# A helical minibinder against diaminohydroxyphosphoribosylaminopyrimidine deaminase

The target is diaminohydroxyphosphoribosylaminopyrimidine deaminase, an enzyme of riboflavin biosynthesis. The site is mainly one face of a helix near its N-terminus, running from a proline and a leucine through polar residues to a pair of arginines. Our 92-residue binder lays its first two helices against it.

Target sequence: MDCFSPSDKLFMHQALSEGRRALPACLPNPPVGCVLVRNGQIIARGFTQAPGQPHAEAMAMTRFVGDADGVTAYVTLEPCSFHGRTPSCANALIERGIQRVFVAMLDPDPRNAGAGIRRLEEAGVEVHLGLLQAQAAGDLGRYLNQSAGAESLTPGLGA

Starting binder: NEEAKSYEFYDRLNEKAVKLLAKIFQKAEEKGLPDEEKEEELFELFEEMLEELEEVINDEDLDYETKKKKMRKIFRKYMPKIRKFLEALERQ

In silico complex, binder last:
């Protein structure tokens, strides 16, 4: 039995739904989704954009105005811990002031593989891993496995 | 454009369903009556509805008015089933 509340499960279901909207334009980046919740309401949504465009978390974070007090982020894949041309998603969440994050599954990319969660925790962010992990693996897994054959994934995109 | 209208309509239906589910879960918590079996049933219904709606929204052969009609029919099929859970909680 998992210990997650049904409300948290509902919001992660919504993040998964957002991620499915990313297809096919997000390819080869995985179809990640994100929702931001405050006071029991979704206040912003995001999903992986075309390559070179913002990540799901970045898209969602630009969709609301003001401080992030009381905002919880639900993201389907571990936020990336490093960056190329854009700031890492873990750092962007920290800089936006998000203090609580639910993550459905770890990014299996060895360049991340828990580092994103560690970065958030080191900054004092409350992180919960594994919410709807099986569903996230079903939605994302074929795109993460297929990208293993690709020569590169740009860190900070699609996660 | 028609794709944007289709997603706007889908988003309105989805938002209504999410609000109903959130209300059910909040009410159950307030009454001290959480029930994992009922929660699973609710999520199965919700997932089935979203799956059907997504099949409609992603059907490139359908125009907006047809998508709207189909999505409305799907919504009317599932929402009464979900509302029964709230009604049952209110009776307790």
């Amino acid at each position: 039995m998992d210990c997650f509340s049904p409300s948290d499960k509902l919001f992660m279901h919504q993040a998964l739904s957002e991620g499915r909207r990313a297809l096919p334009a997000c390819l080869p980046n995985p179809p990640v989704g994100c929702v931001l919740v405050r006071n029991g309401q979704i206040i912003a949504r995001g999903f992986t954009q075309a390559p070179g465009q913002p990540h799901a978390e970045a898209m969602a974070m630009t969709r609301f105005v003001g401080d992030a007090d009381g905002v919880t982020a639900y993201v389907t894949l571990e936020p990336c811990s490093f960056h190329g041309r854009t700031p890492s998603c873990a750092n962007a969440l920290i800089e936006r002031g998000i203090q609580r994050v639910f993550v459905a599954m770890l990014d299996p990319d060895p360049r991340n593989a828990g580092a994103g969660i560690r970065r958030l925790e080191e900054a004092g962010v409350e992180v919960h891993l594994g919410l709807l992990q099986a569903q996230a693996a079903g939605d994302l897994g074929r795109y993460l496995n297929q990208s293993a054959g690709a020569e590169s994934l740009t860190p900070g995109l699609g996660a | 454009n028609e794709e944007a209208k289709s997603y706007e309509f889908y988003d309105r239906l989805n938002e209504k369903a999410v609000k109903l589910l959130a209300k059910i879960f909040q009410k159950a918590e307030e009454k001290g009556l959480p029930d994992e079996e009922k929660e699973e049933e609710l999520f199965e219904l919700f997932e089935e509805m979203l799956e059907e709606l997504e099949e409609v929204i992603n059907d490139e052969d359908l125009d907006y008015e047809t998508k709207k009609k189909k999505m409305r029919k799907i919504f009317r099929k599932y929402m009464p089933k979900i509302r029964k859970f709230l009604e049952a909680l209110e009776r307790q």

All structures and outcomes here are computed predictions, with no experimental measurement behind them. Each step makes substitutions in the parent sequence, the best binder so far, and is judged against it.

## The arginine end and the middle of the helix

We begin with Y7W and T66E. Binder Tyr7 lies against target Arg21, while Thr66, on the third helix, has no lasting contact with the target. The result is probably a better binder, and it becomes the parent sequence. Trp7 keeps the Arg21 contact and Glu66 stays out of the interface. A broader ring may suit the arginine's flat guanidinium, though a charge effect from Glu66 could also contribute.

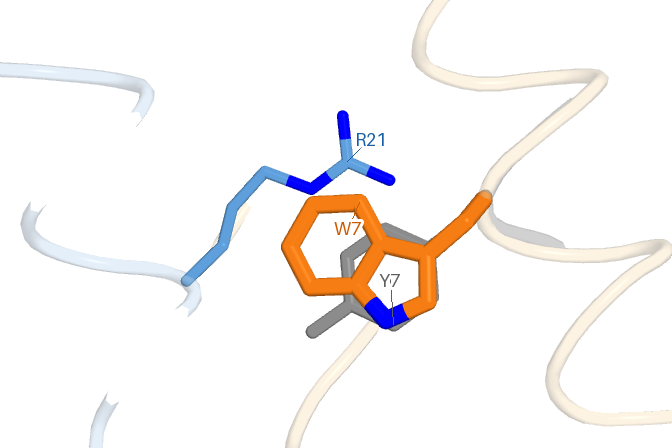
Y7W beside target Arg21, with the old side chain gray, the new one orange and target residues blue. Only one of the repeated predictions is pictured each time, with dashes for its possible hydrogen bonds; the description keeps to bonds found in a majority of the models.

Next come F43Y and E54Y. Binder Phe43 nestles against target Lys9, Leu10 and His13, and Glu54 forms a salt bridge with target Arg20. The pair sharply weakens predicted affinity and is dropped. Tyr43 adds a hydrogen bond to the target's Pro6 backbone, while Tyr54 bonds to Ser17 and rests on both arginines. These gains apparently cannot pay for losing a salt bridge and partly burying a hydroxyl.

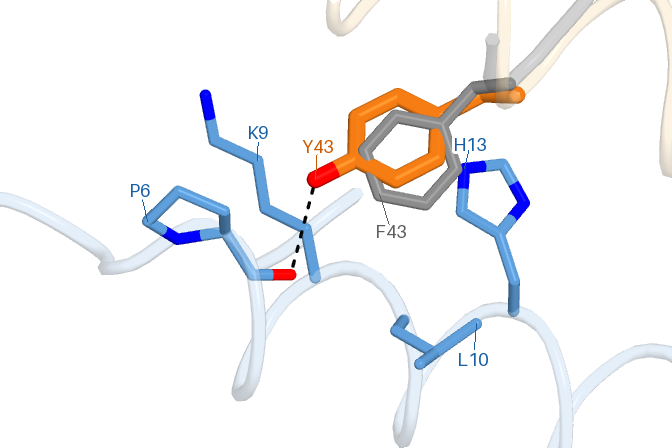
F43Y among target Pro6, Lys9, Leu10 and His13.

F43Y returns with L50Y, replacing that same phenylalanine and a leucine that grazes target Gln14, Ser17 and Arg20. This may render the binder far less potent, by the prediction, so the parent stays. Tyr43 hydrogen-bonds to the target backbone at Pro6 and Leu10, Tyr50 makes only glancing contact, and binder Phe46 reaches target His13. Tyr43 is the common suspect in both losses, although it is never tested alone.

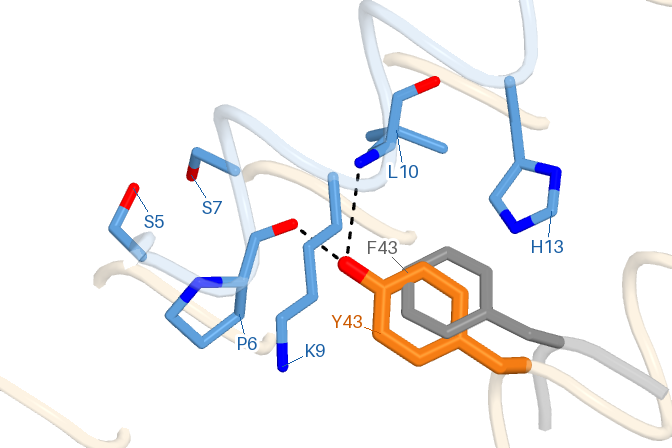
F43Y with target Pro6, Lys9, Leu10, His13 and their neighbors.

W7E and F43L remove the rings lying on target Arg21 and on the Lys9, Leu10 and His13 patch. As I read the prediction, this is a non-event for binding, and neither is kept. Glu7 forms a salt bridge to Arg21, and Leu43 holds Lys9 and Leu10 but lets go of His13. Binder Glu40 now pairs with target Lys9, and Glu54 bonds to target Ser17, so polar gains may offset lost packing.

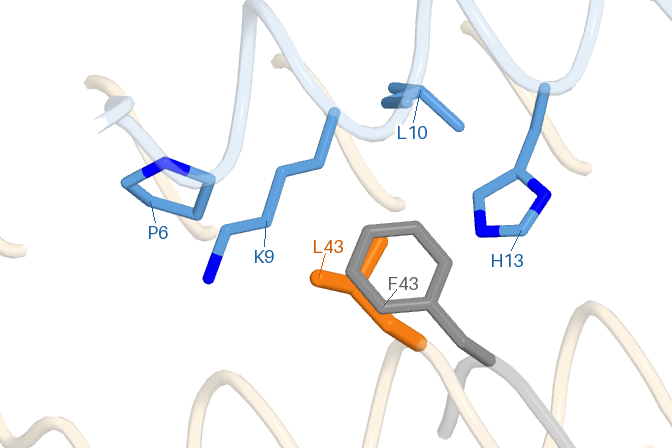
F43L beside target Pro6, Lys9, Leu10 and His13.

## Around target Leu10 and His13

A22W and F25L alter an alanine that brushes target Leu10 and a phenylalanine covering Pro6 and Leu10. Relative to the parent, the modelled association is about unchanged, and the parent is retained. Trp22 reaches target Leu10, Phe11 and Gly40, while Leu25 keeps both of the ring's partners. The extra surface brings no evident net benefit.

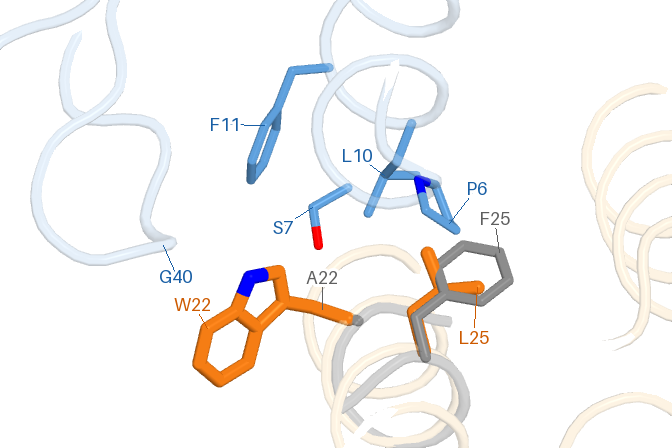
A22W and F25L near target Pro6, Ser7, Leu10, Phe11 and Gly40.

W7E now comes with E47N. Binder Trp7 rests on target Arg21, and Glu47 both lies against and hydrogen-bonds to target His13. The pair leaves a much weaker predicted binder and is discarded. Glu7 again bridges to Arg21, but Asn47 scarcely reaches His13. Since Glu7 is tolerated alongside Leu43, I suspect the shorter, uncharged residue at 47.

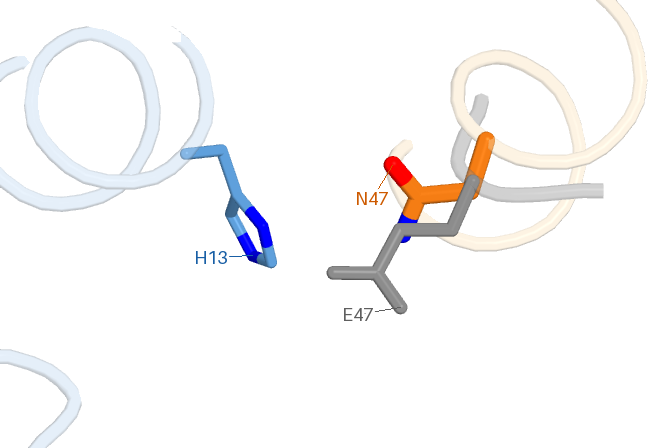
E47N next to target His13.

Y10E and L21S replace a tyrosine hydrogen-bonded to target Ser17 and a leucine seated on target Leu10. This is probably a far worse binder, and it is set aside. Binder Glu10 pairs with target Arg21, but Glu54 loses its bridge to target Arg20. Ser21 still touches Leu10, yet a small polar side chain is presumably poor cover for a leucine.

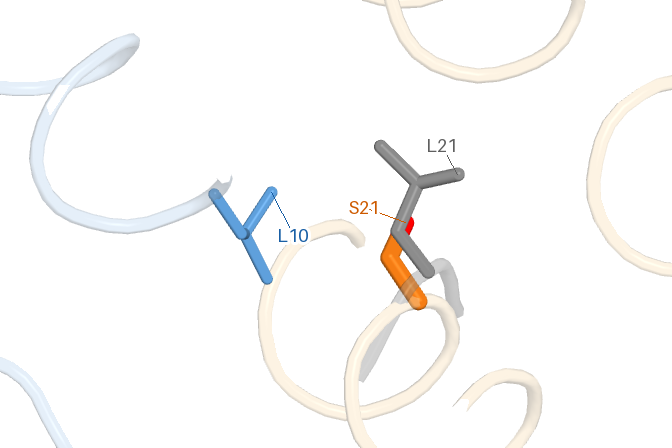
L21S against target Leu10.

Take V18L with L50V. Binder Val18 sits on target Leu10 and Gln14, and Leu50 lightly contacts target Gln14, Ser17 and Arg20. Predicted affinity falls steeply, so the parent stands. Leu18 extends to target Ile42, while Val50 withdraws from Gln14. Crowding at 18 or valine's poorer helix propensity at 50 could be responsible; the contacts do not settle it.

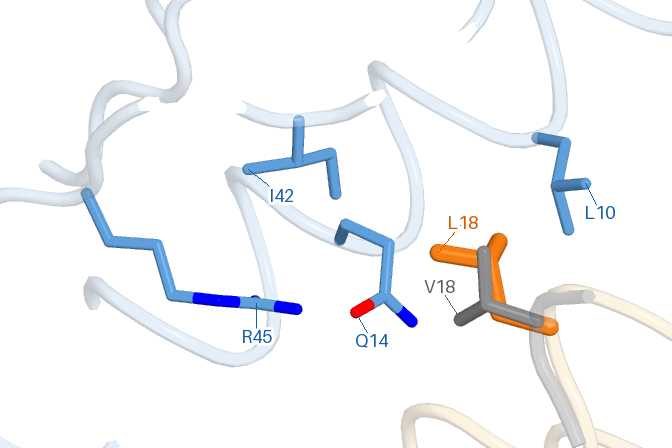
V18L with target Leu10, Gln14, Ile42 and Arg45.

## The two ends and the polar center

In D11Y and E39R, binder Asp11 starts out bridged to target Arg21, close to the like-charged Glu18, and Glu39 starts against target Pro6. The substitutions may make the binder far less potent, the prediction suggests, and are not kept. The variant has no reliable placement on the target. Removing two acids and adding an arginine plausibly sits badly with this site's basic residues.

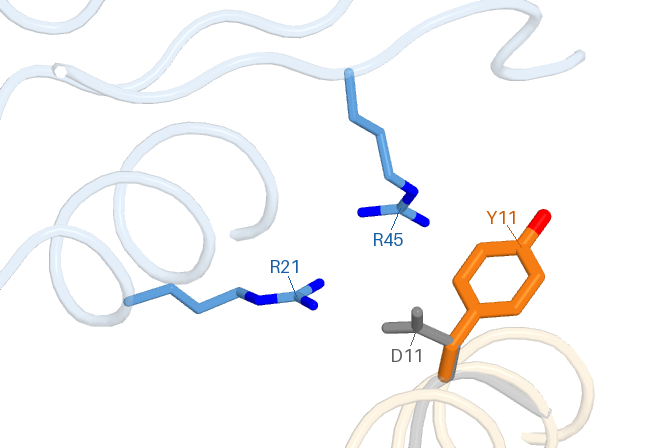
D11Y near target Arg21 and Arg45, with the variant laid onto the earlier design's pose.

F43W and E47A change two binder residues touching target His13, the first also meeting Lys9 and Leu10. To my eye the prediction is a large loss for binding, and the parent remains. Trp43 keeps all those partners, but Ala47 has no persistent contact. Binder Glu54 takes over from Tyr10 in bonding to target Ser17. Shortening residue 47 again looks costly, though the indole's bulk may share the blame.

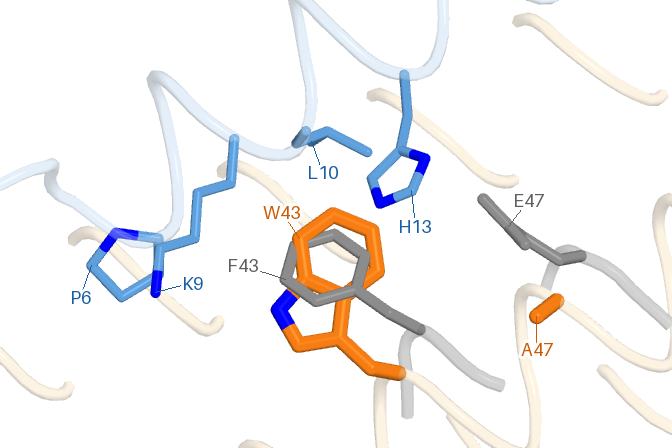
F43W and E47A with target Pro6, Lys9, Leu10 and His13.

N14Y and F43A replace the binder asparagine hydrogen-bonded to target Gln14 and the ring on target Lys9, Leu10 and His13. Relative to the parent, the computed association is greatly weakened, and both are rejected. No trustworthy binding geometry emerges. Alanine probably leaves a hollow, and tyrosine may be too large for the asparagine's place.

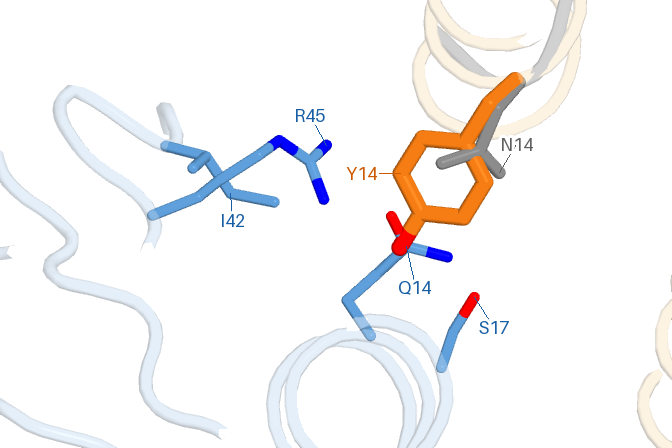
N14Y near target Gln14, Ser17, Ile42 and Arg45, with the variant overlaid on the earlier design's pose.

## The hydrophobic patch at target Pro6 and Leu10

A22W is paired with E39L, at positions that skim target Leu10 and rest on target Pro6, respectively. This leaves a weaker predicted binder, which is not carried forward. Trp22 meets target Phe11 and Gly40 but now misses Leu10, and Leu39 stays on Pro6. Either the altered tryptophan contact or the loss of a polar residue at 39 might explain it.

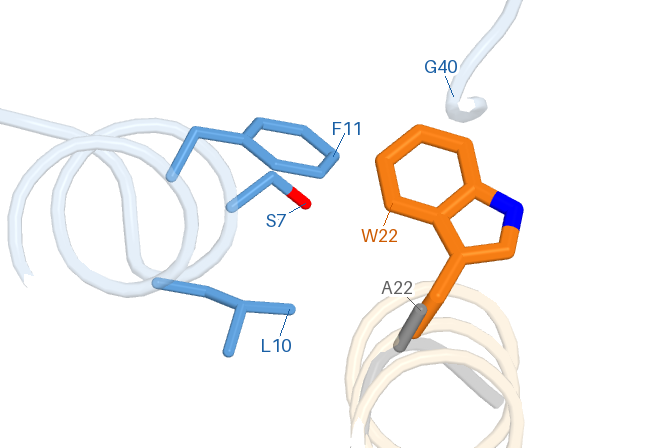
A22W beside target Ser7, Leu10, Phe11 and Gly40.

L21F and F25L swap two binder side chains that lie on target Leu10, the second also on Pro6. This is probably a worse binder, so the parent holds. Both new residues keep those contacts, but binder Val18 loses Leu10. Leu25 is tolerated alongside Trp22, which points to the ring at 21 crowding its neighbor away.

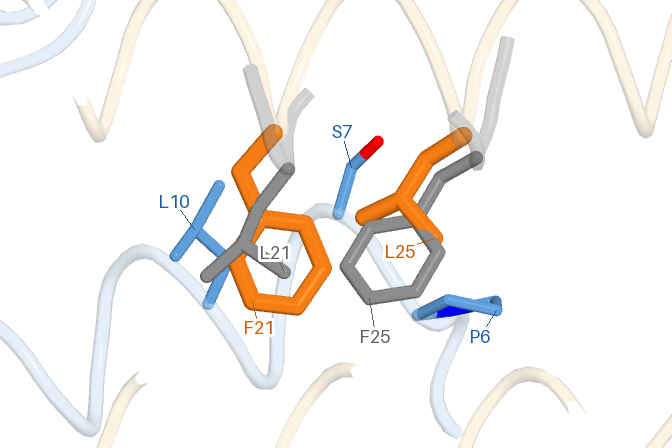
L21F and F25L with target Pro6, Ser7 and Leu10.

L21I and F46L again concern target Leu10, which both old residues contact, with binder Phe46 also meeting target Gln14. The pair improves predicted affinity and becomes the new parent sequence. Ile21 stays on Leu10, whereas Leu46 only skims its partners. The hydrogen bonds from binder Tyr10 to target Ser17 and from Glu47 to target His13 disappear, and Glu47 now pairs with target Arg20. Smaller packing residues may let the helices settle differently, but neither substitution can be credited alone.

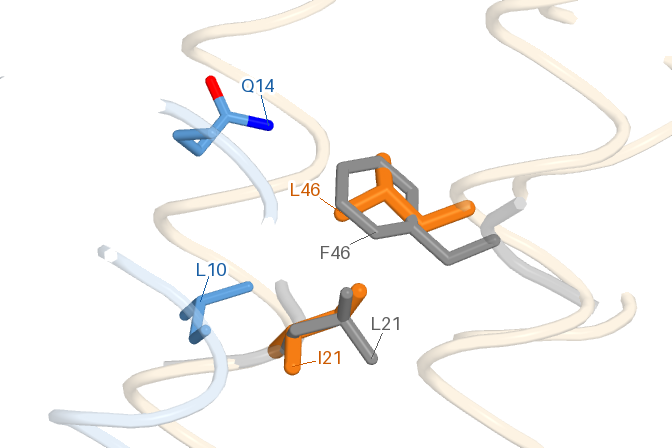
L21I and F46L beside target Leu10 and Gln14.

On this parent, E39S and F43L alter the residues on target Pro6 and on target Lys9, Leu10 and His13. The binder is expected to be about equally potent, and neither is adopted. Both keep their partners, binder Tyr10 regains target Ser17, and Glu40 bridges to target Lys9. Leucine seems an adequate stand-in for the ring.

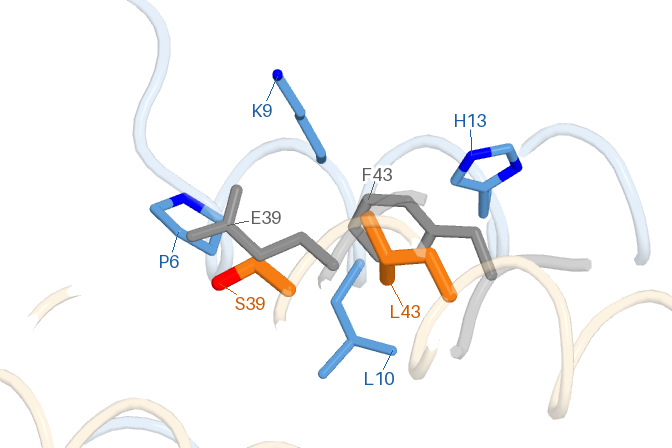
E39S and F43L with target Pro6, Lys9, Leu10 and His13.

V18S and F43W replace the valine on target Leu10 and Gln14 and the phenylalanine on target Lys9, Leu10 and His13. I read this as a heavy predicted loss for binding, and the parent is kept. The variant cannot be placed with confidence. Serine likely strips hydrophobic cover from Leu10, while tryptophan may overfill the other side.

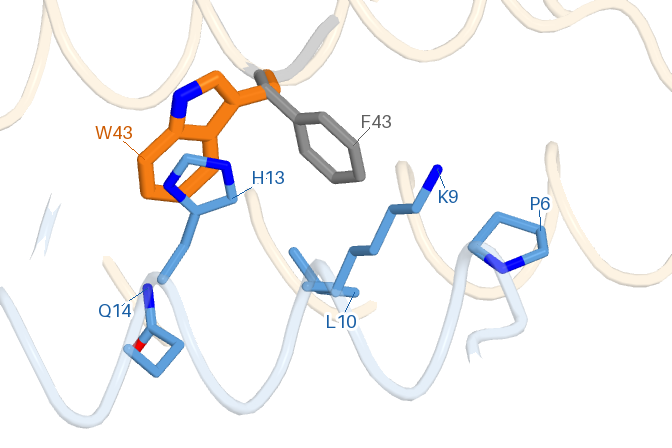
F43W near target Pro6, Lys9, Leu10, His13 and Gln14, with the variant superposed on the earlier design's pose.

E39D and F43L revisit the contacts with target Pro6 and with target Lys9, Leu10 and His13. Relative to the parent, the modelled association hardly moves, so the parent stays. Those contacts persist, binder Phe25 reaches target Ser7, and the Tyr10 and Glu40 interactions seen with Ser39 reappear. Position 39 seems comfortable with a short polar residue.

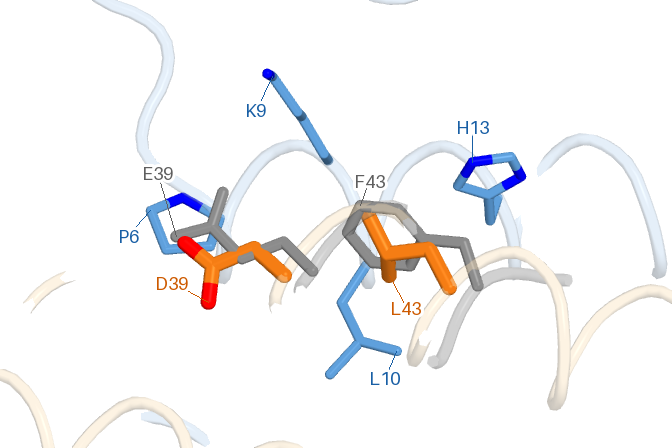
E39D and F43L beside target Pro6, Lys9, Leu10 and His13.

## What this target wants

The best design carries Y7W, L21I, F46L and T66E. It is predicted to bind far better than the start, with a confidently modelled interface.

Final binder: NEEAKSWEFYDRLNEKAVKLIAKIFQKAEEKGLPDEEKEEELFELLEEMLEELEEVINDEDLDYEEKKKKMRKIFRKYMPKIRKFLEALERQ

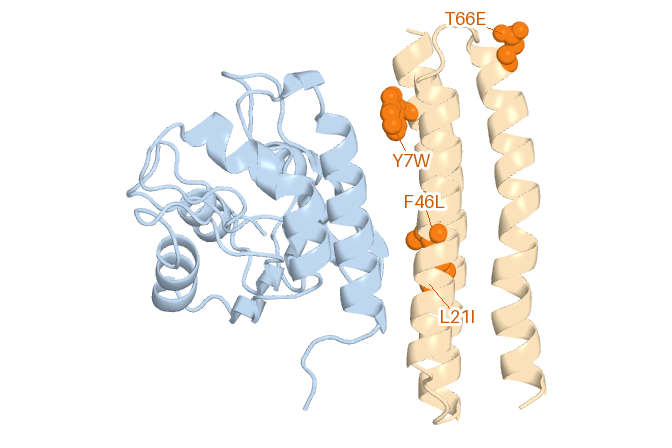
The final complex, target pale blue and binder pale orange, with side chains that differ from the start as orange spheres.

Because substitutions come in pairs, single-position preferences are inferences. The predictions favor a close-fitting hydrophobic collar around target Leu10: valine at binder position 18, isoleucine at 21 together with leucine at 46, and phenylalanine or leucine at 25 and 43. Variants with tyrosine, tryptophan or alanine at 43, serine or leucine at 18, or serine or phenylalanine at 21 all fare worse.

Further along, they favor keeping binder Asn14 opposite target Gln14, Leu50 at the edge of contact, and acids facing the arginines: Asp11 for target Arg21, and Glu47 and Glu54 for target Arg20. Binder Trp7 covers Arg21, though glutamate can serve there alongside Leu43. Position 39, by target Pro6, accepts glutamate, aspartate or serine. Avoid shortening Glu47, trading these acids for aromatic or basic residues, or adding bulk merely to gain contacts.